Designing a minibinder against HndB

The target is HndB, a subunit of a bacterial NADP-reducing hydrogenase, though the sequence used here may cover only one domain. The binding site combines its N-terminal tail and helix, a short internal loop, and a long stretch near the C-terminus.

Target sequence: MAKLTREDLAKIKQDAVEAEKNWIKVGYSSCGIAAGAQEIFNVLREEARKHNADIEIKKCGCVGMCSAEPIVEVCVKGLPRVHYGKVDRETAVKIIEDHVCGKLLVNDHVMGIQG

Starting binder, 93 residues: GPIATVGFFVELKNRDKIEELAKMFGFSVKKNPEPEVTVYELASKDGDWRVVLVFDNEEGNKAFLNARVKNVDSDEKADKFYDIVLKTVDILQ

In silico complex, binder last:
Amino acid sequence: MAKLTREDLAKIKQDAVEAEKNWIKVGYSSCGIAAGAQEIFNVLREEARKHNADIEIKKCGCVGMCSAEPIVEVCVKGLPRVHYGKVDRETAVKIIEDHVCGKLLVNDHVMGIQG
Amino acid sequence: GPIATVGFFVELKNRDKIEELAKMFGFSVKKNPEPEVTVYELASKDGDWRVVLVFDNEEGNKAFLNARVKNVDSDEKADKFYDIVLKTVDILQ
């Protein structure tokens, strides 16, 4: 399309990427565990509980790049899947507050987006 | 309060105009380069209005646009939200 319209935006909202559920996966490779994945998992769960967020937080054995760990993948209905890397406590809090609850991607630590 | 949000992939070839766009909105700009993507965030002073642009570093015009406004308590504010998104694409496309 040459020029985006309001009707296009309405359709884009309707056609947004669908997920079966809202979920977060924390990478639990050996490098990820050594980089603090357990702490990040705990922060995400506590923040989600505090905000009554409807989100499933899981561990996955997905192979990551050690230099980018801890890696956190986020899937929220209406947004693409996003991988965050080098996730620290502050970023984990923002993932819950902004990405999950606020429907806005966190502005740093983004590794990649999959549509 | 209620939020409005939208997210979509779009080709934006004029990222050099992001600073100009932010000035037009009265928004601040943060740029966070990462190995695979570069992320810009335009934000109002009160934090209610945010536009996040994620550019692919290898396919440099390919971007994901995610905009959100908080505290949408009027049709006027909701209409302004769409205007901001449309102007962002129009200027950067």

The binder meets this site with a five-stranded sheet and its second helix. Every structure and binding effect described here is computed rather than measured. Each mutant is built on the best design so far, called the reference, and compared with it. Mutations are always in the binder.

1. The first mutant changes glycine 7 to phenylalanine and valine 39 to serine. Gly7, in strand 1, grazes target Ile12, while Val39, in strand 3, rests against target Asn107 and Val110. The prediction is that this mutant may well bind far less tightly than the reference. No reliable bound arrangement emerges, so contacts cannot explain the result, though a ring may not fit where glycine sits.

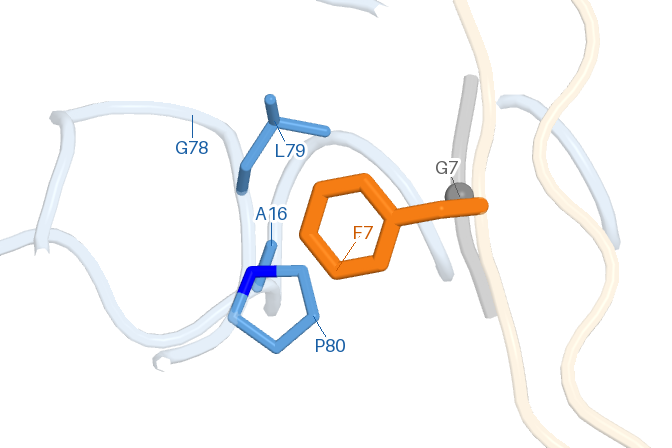
Glycine 7 to phenylalanine near target Ala16, Leu79 and Pro80, with the old residue in gray, the new one in orange and the target in blue. Each close-up shows one of several predicted models, with close polar atoms joined by dashes; the text follows the consensus of the predictions, so the two can differ.

2. Valine 39 to serine now comes with asparagine 66 to serine and tyrosine 82 to glutamate. Asn66, in strand 5, hydrogen-bonds to the target backbone at Lys103 and Leu105, and Tyr82, in helix 2, touches target Leu9 and Lys13. In this mutant, the binder's modelled hold is much weaker. Ser39 bonds to target Asn107 and Glu82 pairs with target Arg6 and Lys13, but Ser66 reaches only Leu105. Binder Thr5 also loses its bond to Lys103, suggesting that this edge of the interface loosens.

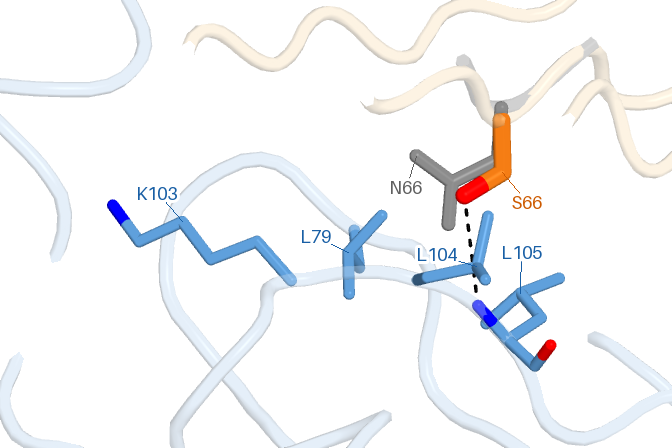
Asparagine 66 to serine, beside target Lys103, Leu104 and Leu105.

3. Next come phenylalanine 9 to tryptophan, asparagine 66 to threonine and aspartate 79 to glutamate. Phe9, in strand 1, lies against target Pro80, Ile113 and Gly115, while Asp79, in helix 2, holds target Arg6 through a salt bridge and a backbone hydrogen bond. In the calculations, the combination appears to compromise binding. Trp9 misses Pro80, Glu79 keeps only the salt bridge, and Thr66 makes neither of asparagine's backbone bonds. Threonine probably cannot replace the amide, although the blame may be shared.

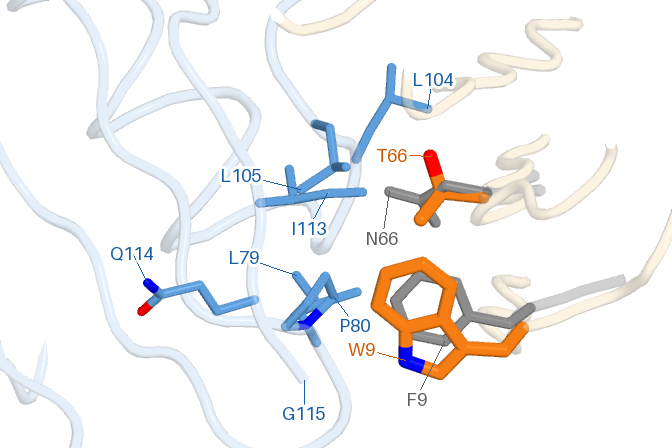
Phenylalanine 9 to tryptophan and asparagine 66 to threonine, with target Pro80, Leu105 and Ile113.

4. Phenylalanine 9 to tryptophan is paired with valine 6 to isoleucine, also in strand 1, where Val6 touches target Lys13. This mutant is predicted to bind more tightly and becomes the reference. Ile6 settles against target Leu9 and Ile12, and Trp9 covers Pro80, Ile113 and Gly115. The larger side chains plausibly bury more hydrophobic surface, but neither can be credited alone.

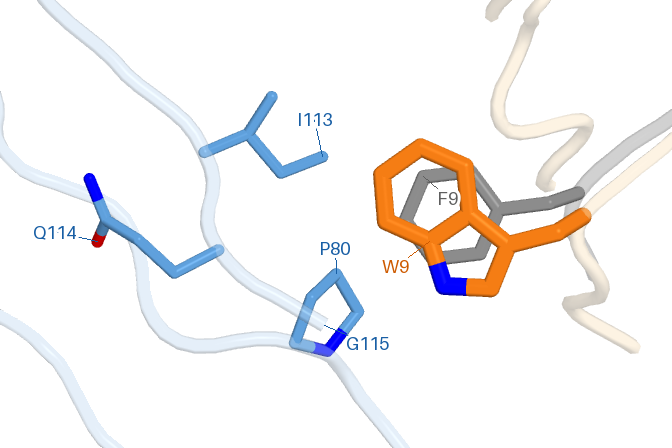
Phenylalanine 9 to tryptophan, with target Pro80, Ile113 and Gly115.

5. This mutant takes glutamate 34 to isoleucine, leucine 86 to valine and glutamine 93 to tyrosine. Loop residue Glu34 sits near the like-charged target Asp108, Leu86 in helix 2 contacts target Leu4, Thr5, Arg6 and Leu9, and the terminal Gln93 has no stable partner. The computed grip is much weaker. Ile34 finds target Met111, but neither Val86 nor Tyr93 makes lasting contact. Valine, shorter and less suited to helices, probably leaves a gap against the target's N-terminal segment.

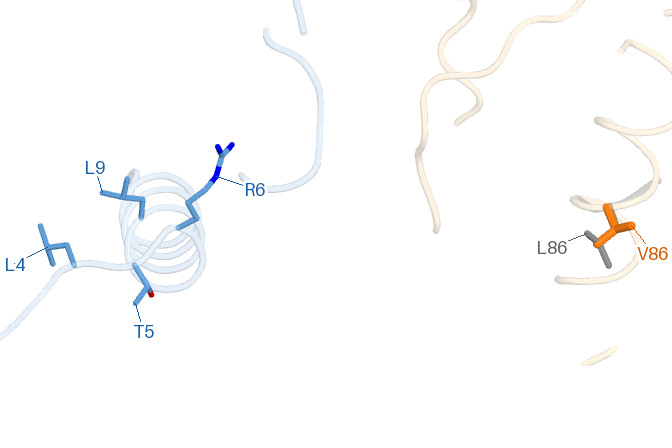
Leucine 86 to valine, with target Leu4, Thr5, Arg6 and Leu9.

6. The mutations here are valine 52 to lysine and phenylalanine 64 to serine. Val52, in strand 4, touches target Leu104, and Phe64, in strand 5, nestles among target Leu79, Pro80, Leu105 and Ile113. The pair appears to cut predicted binding severely. The binder cannot be placed with confidence, but stripping hydrophobic side chains from a hydrophobic patch is a likely cause.

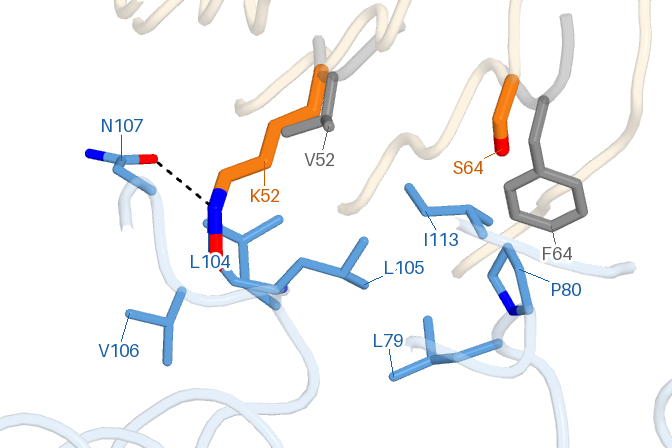
Phenylalanine 64 to serine and valine 52 to lysine, with target Leu79, Leu104, Leu105 and Ile113.

7. Glutamate 41 to aspartate joins phenylalanine 64 to arginine and arginine 68 to alanine. Glu41, in strand 3, hydrogen-bonds to target Asn107, and Arg68, in strand 5, pairs with target Asp98 while touching Gly102 and Leu104. This mutant is expected to bind far less tightly than the reference. There is no dependable complex to inspect, though burying a charge at position 64 and removing a salt bridge could both hurt.

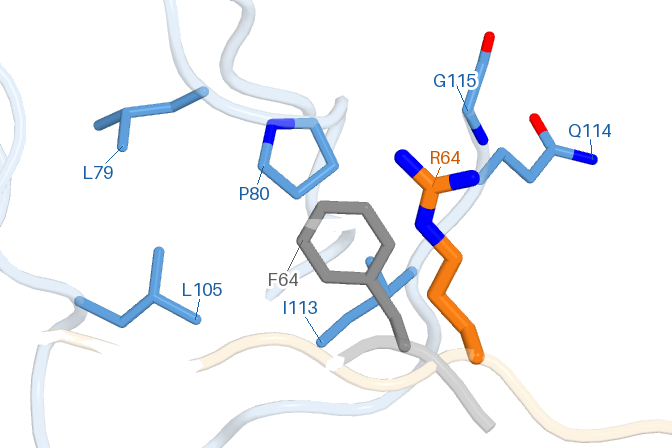
Phenylalanine 64 to arginine, among target Leu79, Pro80, Leu105 and Ile113.

8. Glutamate 34 to glutamine removes the charge near target Asp108, and valine 39 to threonine adds a hydroxyl where valine meets target Asn107 and Val110. The modelled hold is weaker. Gln34 only brushes Val110, Thr39 touches just Asn107, and binder Glu41 loses its bond to Asn107. Threonine seems to give up packing without earning a hydrogen bond in return.

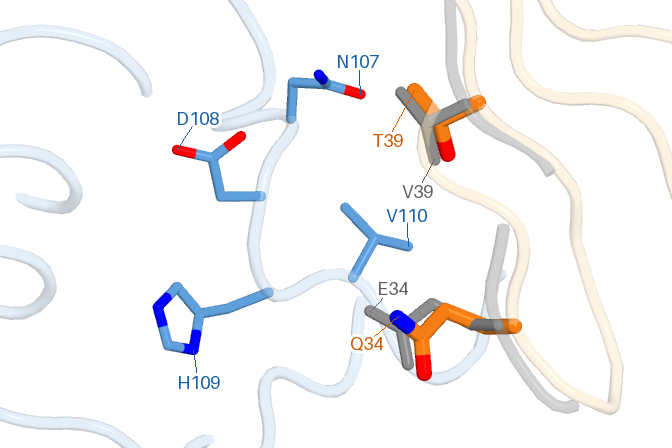
Valine 39 to threonine and glutamate 34 to glutamine, along target Asn107 to Val110.

9. Glutamate 34 to glutamine returns with tryptophan 9 to phenylalanine and phenylalanine 64 to histidine. Both outgoing rings touch target Pro80 and Ile113. By the calculations, these changes appear to compromise binding badly. No trustworthy arrangement is found, but a smaller ring at 9 and a more polar one at 64 would presumably cover this patch poorly.

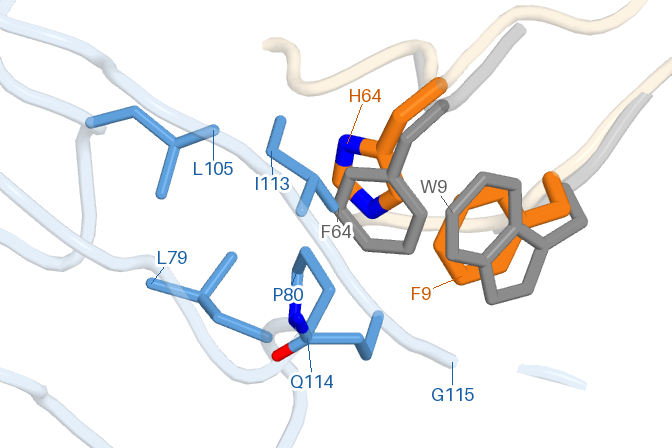
Tryptophan 9 to phenylalanine and phenylalanine 64 to histidine, with target Pro80, Leu105 and Ile113.

10. The next pair is glutamate 34 to arginine, near target Asp108, and valine 52 to proline, where valine contacts target Leu104. Predicted binding is far looser than the reference's, and the binder's position is uncertain. Arginine could in principle attract Asp108, but proline lacks the backbone NH used in strand pairing and may disrupt the sheet.

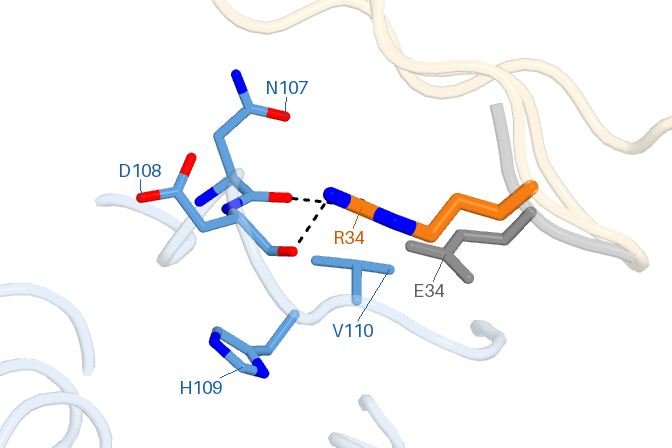
Glutamate 34 to arginine, with target Asn107, Asp108, His109 and Val110.

11. Valine 39 to serine and tyrosine 82 to glutamate now appear on their own. Val39 still rests on target Asn107 and Val110, while Tyr82 touches target Leu9 and bonds to Lys13. The computed hold is stronger, and both mutations enter the reference. Ser39 hydrogen-bonds to the backbone and side chain of Asn107, and binder Lys30 and Asn32 gain bonds to the same loop. Glu82 forms salt bridges with target Arg6 and Lys13 while keeping Leu9. This points to Ser66 as the liability in mutant 2, although the two designs also differ at positions 6 and 9.

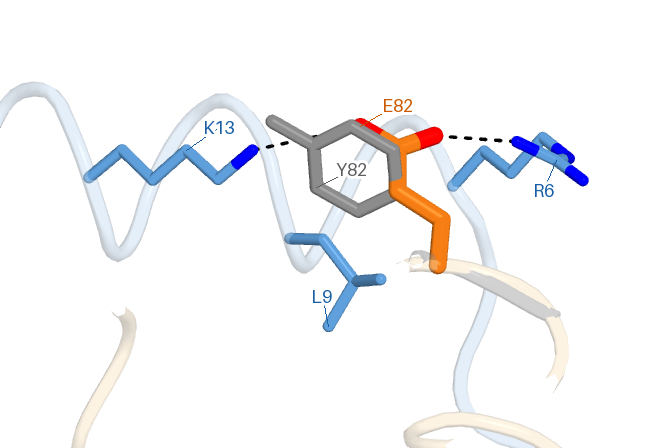
Tyrosine 82 to glutamate, with target Arg6, Leu9 and Lys13.

12. This mutant combines threonine 5 to proline, glutamate 34 to glutamine and leucine 53 to isoleucine. Binder Thr5, in a loop, bonds to the backbone of target Lys103, Glu34 now skims target Val110 and Met111, and Leu53 in strand 4 has no regular target partner. The trio appears to boost predicted binding and is carried forward. Pro5 leans on Lys103 without the hydrogen bond, Gln34 meets Met111, Ile53 stays out of contact, and binder Val37 gains target Ile113. Proline may stiffen its loop, but the contacts offer no clear explanation.

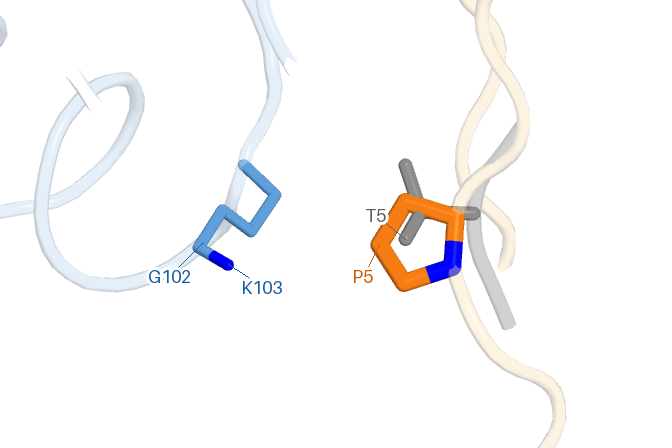
Threonine 5 to proline, beside target Gly102 and Lys103.

13. Valine 85 to leucine alters a helix 2 contact with target Leu9, and glutamine 93 to glutamate alters a residue that now touches target Met1. As modelled, this mutant may well bind about as tightly as the reference, which stays in place. Both new side chains keep the old partners, suggesting some tolerance for conservative swaps.

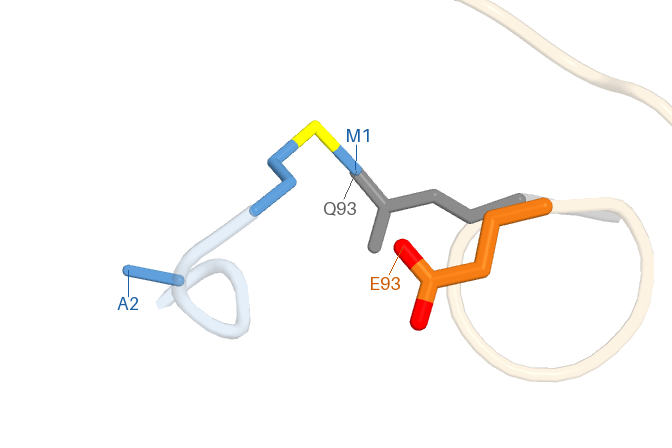
Glutamine 93 to glutamate, with target Met1 and Ala2.

14. Next are glutamine 34 to tryptophan and valine 54 to lysine. Gln34 lies on target Met111, and Val54, in strand 4, on target Ile113. The predicted hold is weaker. Trp34 extends to target Gly85 and Lys86, and Lys54 touches Val110 and Ile113, but binder Trp9 loses Pro80 and binder Val37 loses Val110 and Gly112. Added bulk, or a charge beside hydrophobic residues, may disturb the existing fit.

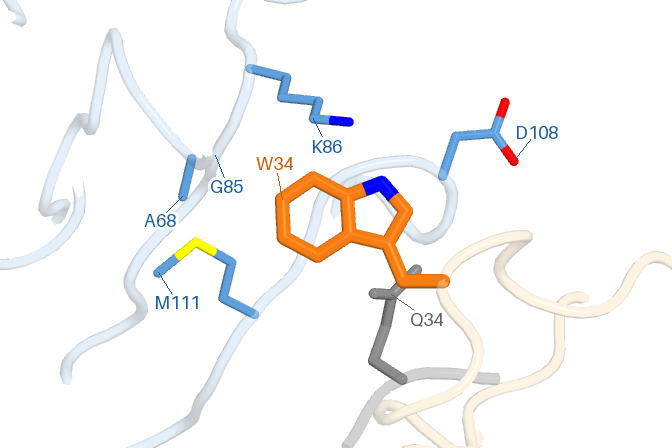
Glutamine 34 to tryptophan near target Gly85, Lys86 and Met111, with the old binder overlaid on the new pose.

15. Asparagine 32 to phenylalanine accompanies glutamine 93 to tyrosine. Asn32, in strand 2, bonds to the target backbone at Asn107 and Val110. Computationally, the pair appears to impair binding. Tyr93 keeps the contact with target Met1, while Phe32 lies against Asn107 and Asp108 without those bonds, and binder Lys30 loses its own bond to Asn107. Packing seems a poor substitute for hydrogen bonds along this loop.

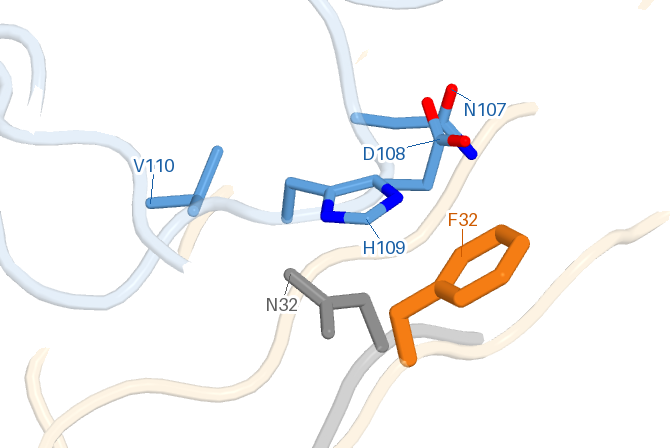
Asparagine 32 to phenylalanine, along target Asn107 to Val110.

16. This mutant changes glycine 7 to glutamate, glutamate 36 to methionine and glutamate 82 to serine. Gly7 and loop residue Glu36 scarcely reach the target, whereas Glu82 bridges target Arg6 and Lys13. It is expected to bind far less tightly than the reference. Glu7 presses on target Leu79, Met36 remains peripheral, and Ser82 makes no salt bridges. Both the lost charge pairing and a new charge beside leucine are plausible causes.

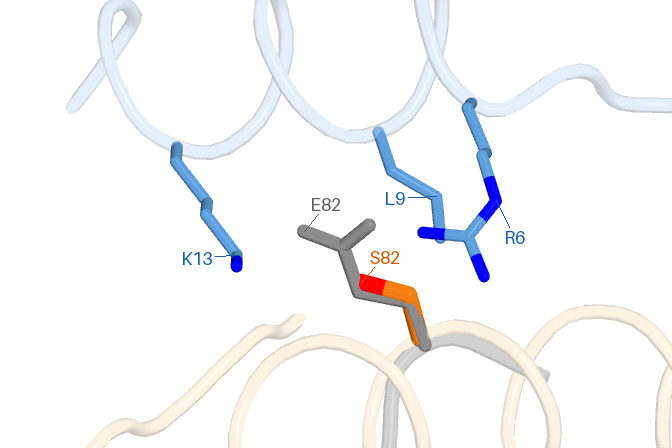
Glutamate 82 to serine, with target Arg6, Leu9 and Lys13.

17. Glutamate 41 to proline comes with aspartate 79 to arginine. Glu41 rests on target Asn107, and Asp79 pairs with target Arg6. The modelled grip is much weaker. Arg79 now sets a positive charge beside Arg6, and although Pro41 still touches Asn107, binder Lys30 and Asn32 lose bonds to that loop. Repulsion and a distorted strand probably both contribute.

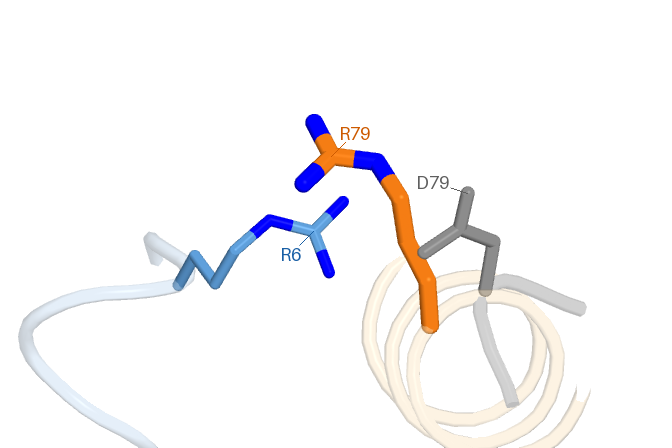
Aspartate 79 to arginine, beside target Arg6.

18. Glutamate 41 to histidine, again at target Asn107, is combined with alanine 67 to phenylalanine in strand 5, where alanine grazes target Leu104. These appear to reduce predicted binding sharply. Local contacts hardly change, yet binder Ile6 loses target Leu9 and Ile12, and binder Asp79 loses its backbone bond with Arg6. A wider shift seems likely, though its source is unclear.

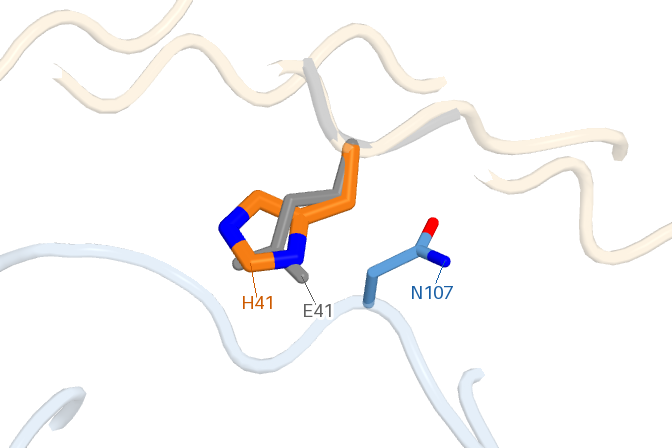
Glutamate 41 to histidine, beside target Asn107.

19. Phenylalanine 8 to leucine is paired with alanine 67 to leucine. Phe8, in strand 1, contacts target Leu4 and Ile12. By prediction, this mutant may well bind about as tightly as the reference, which is retained. Leu8 keeps both partners and Leu67 only skims target Leu104, so position 8 seems not to require an aromatic ring.

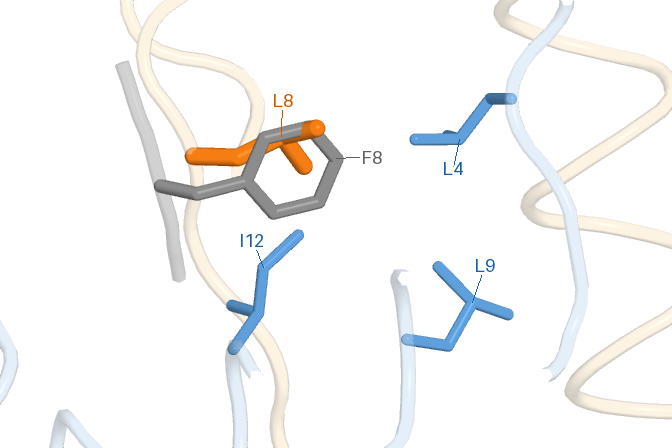
Phenylalanine 8 to leucine, with target Leu4, Leu9 and Ile12.

The best design is mutant 12, predicted to bind far better than the start. It carries Pro5, Ile6, Trp9, Gln34, Ser39, Ile53 and Glu82.

Final sequence: GPIAPIGFWVELKNRDKIEELAKMFGFSVKKNPQPEVTSYELASKDGDWRVVIVFDNEEGNKAFLNARVKNVDSDEKADKFEDIVLKTVDILQ

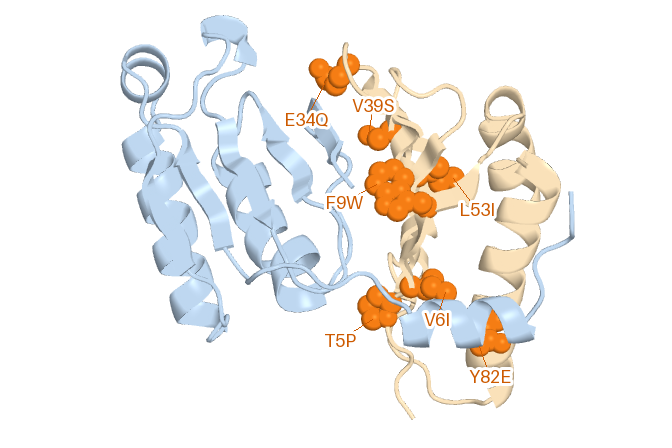
The final complex, with the target in pale blue, the binder in pale orange and side chains that differ from the start as orange spheres.

The predictions favor a hydrophobic center, with binder Phe64 and Trp9 over the patch around target Pro80 and Ile113, supported by valines at 52 and 54. Against the target's N-terminal segment, they favor nonpolar side chains at binder positions 6, 8 and 85, leucine at 86, and acidic residues at 79, 82 and 83 facing target Arg6, with Glu82 also reaching Lys13. Along the target's C-terminal stretch, they favor well-placed hydrogen bonds from binder Asn32, Ser39 and Asn66.

Because mutations come in groups, individual assignments remain inferences. The predictions nonetheless argue against polar or charged residues in the hydrophobic center, large side chains at 7, prolines within strands, shorter side chains at 66 or 86, and positive charge next to target Arg6.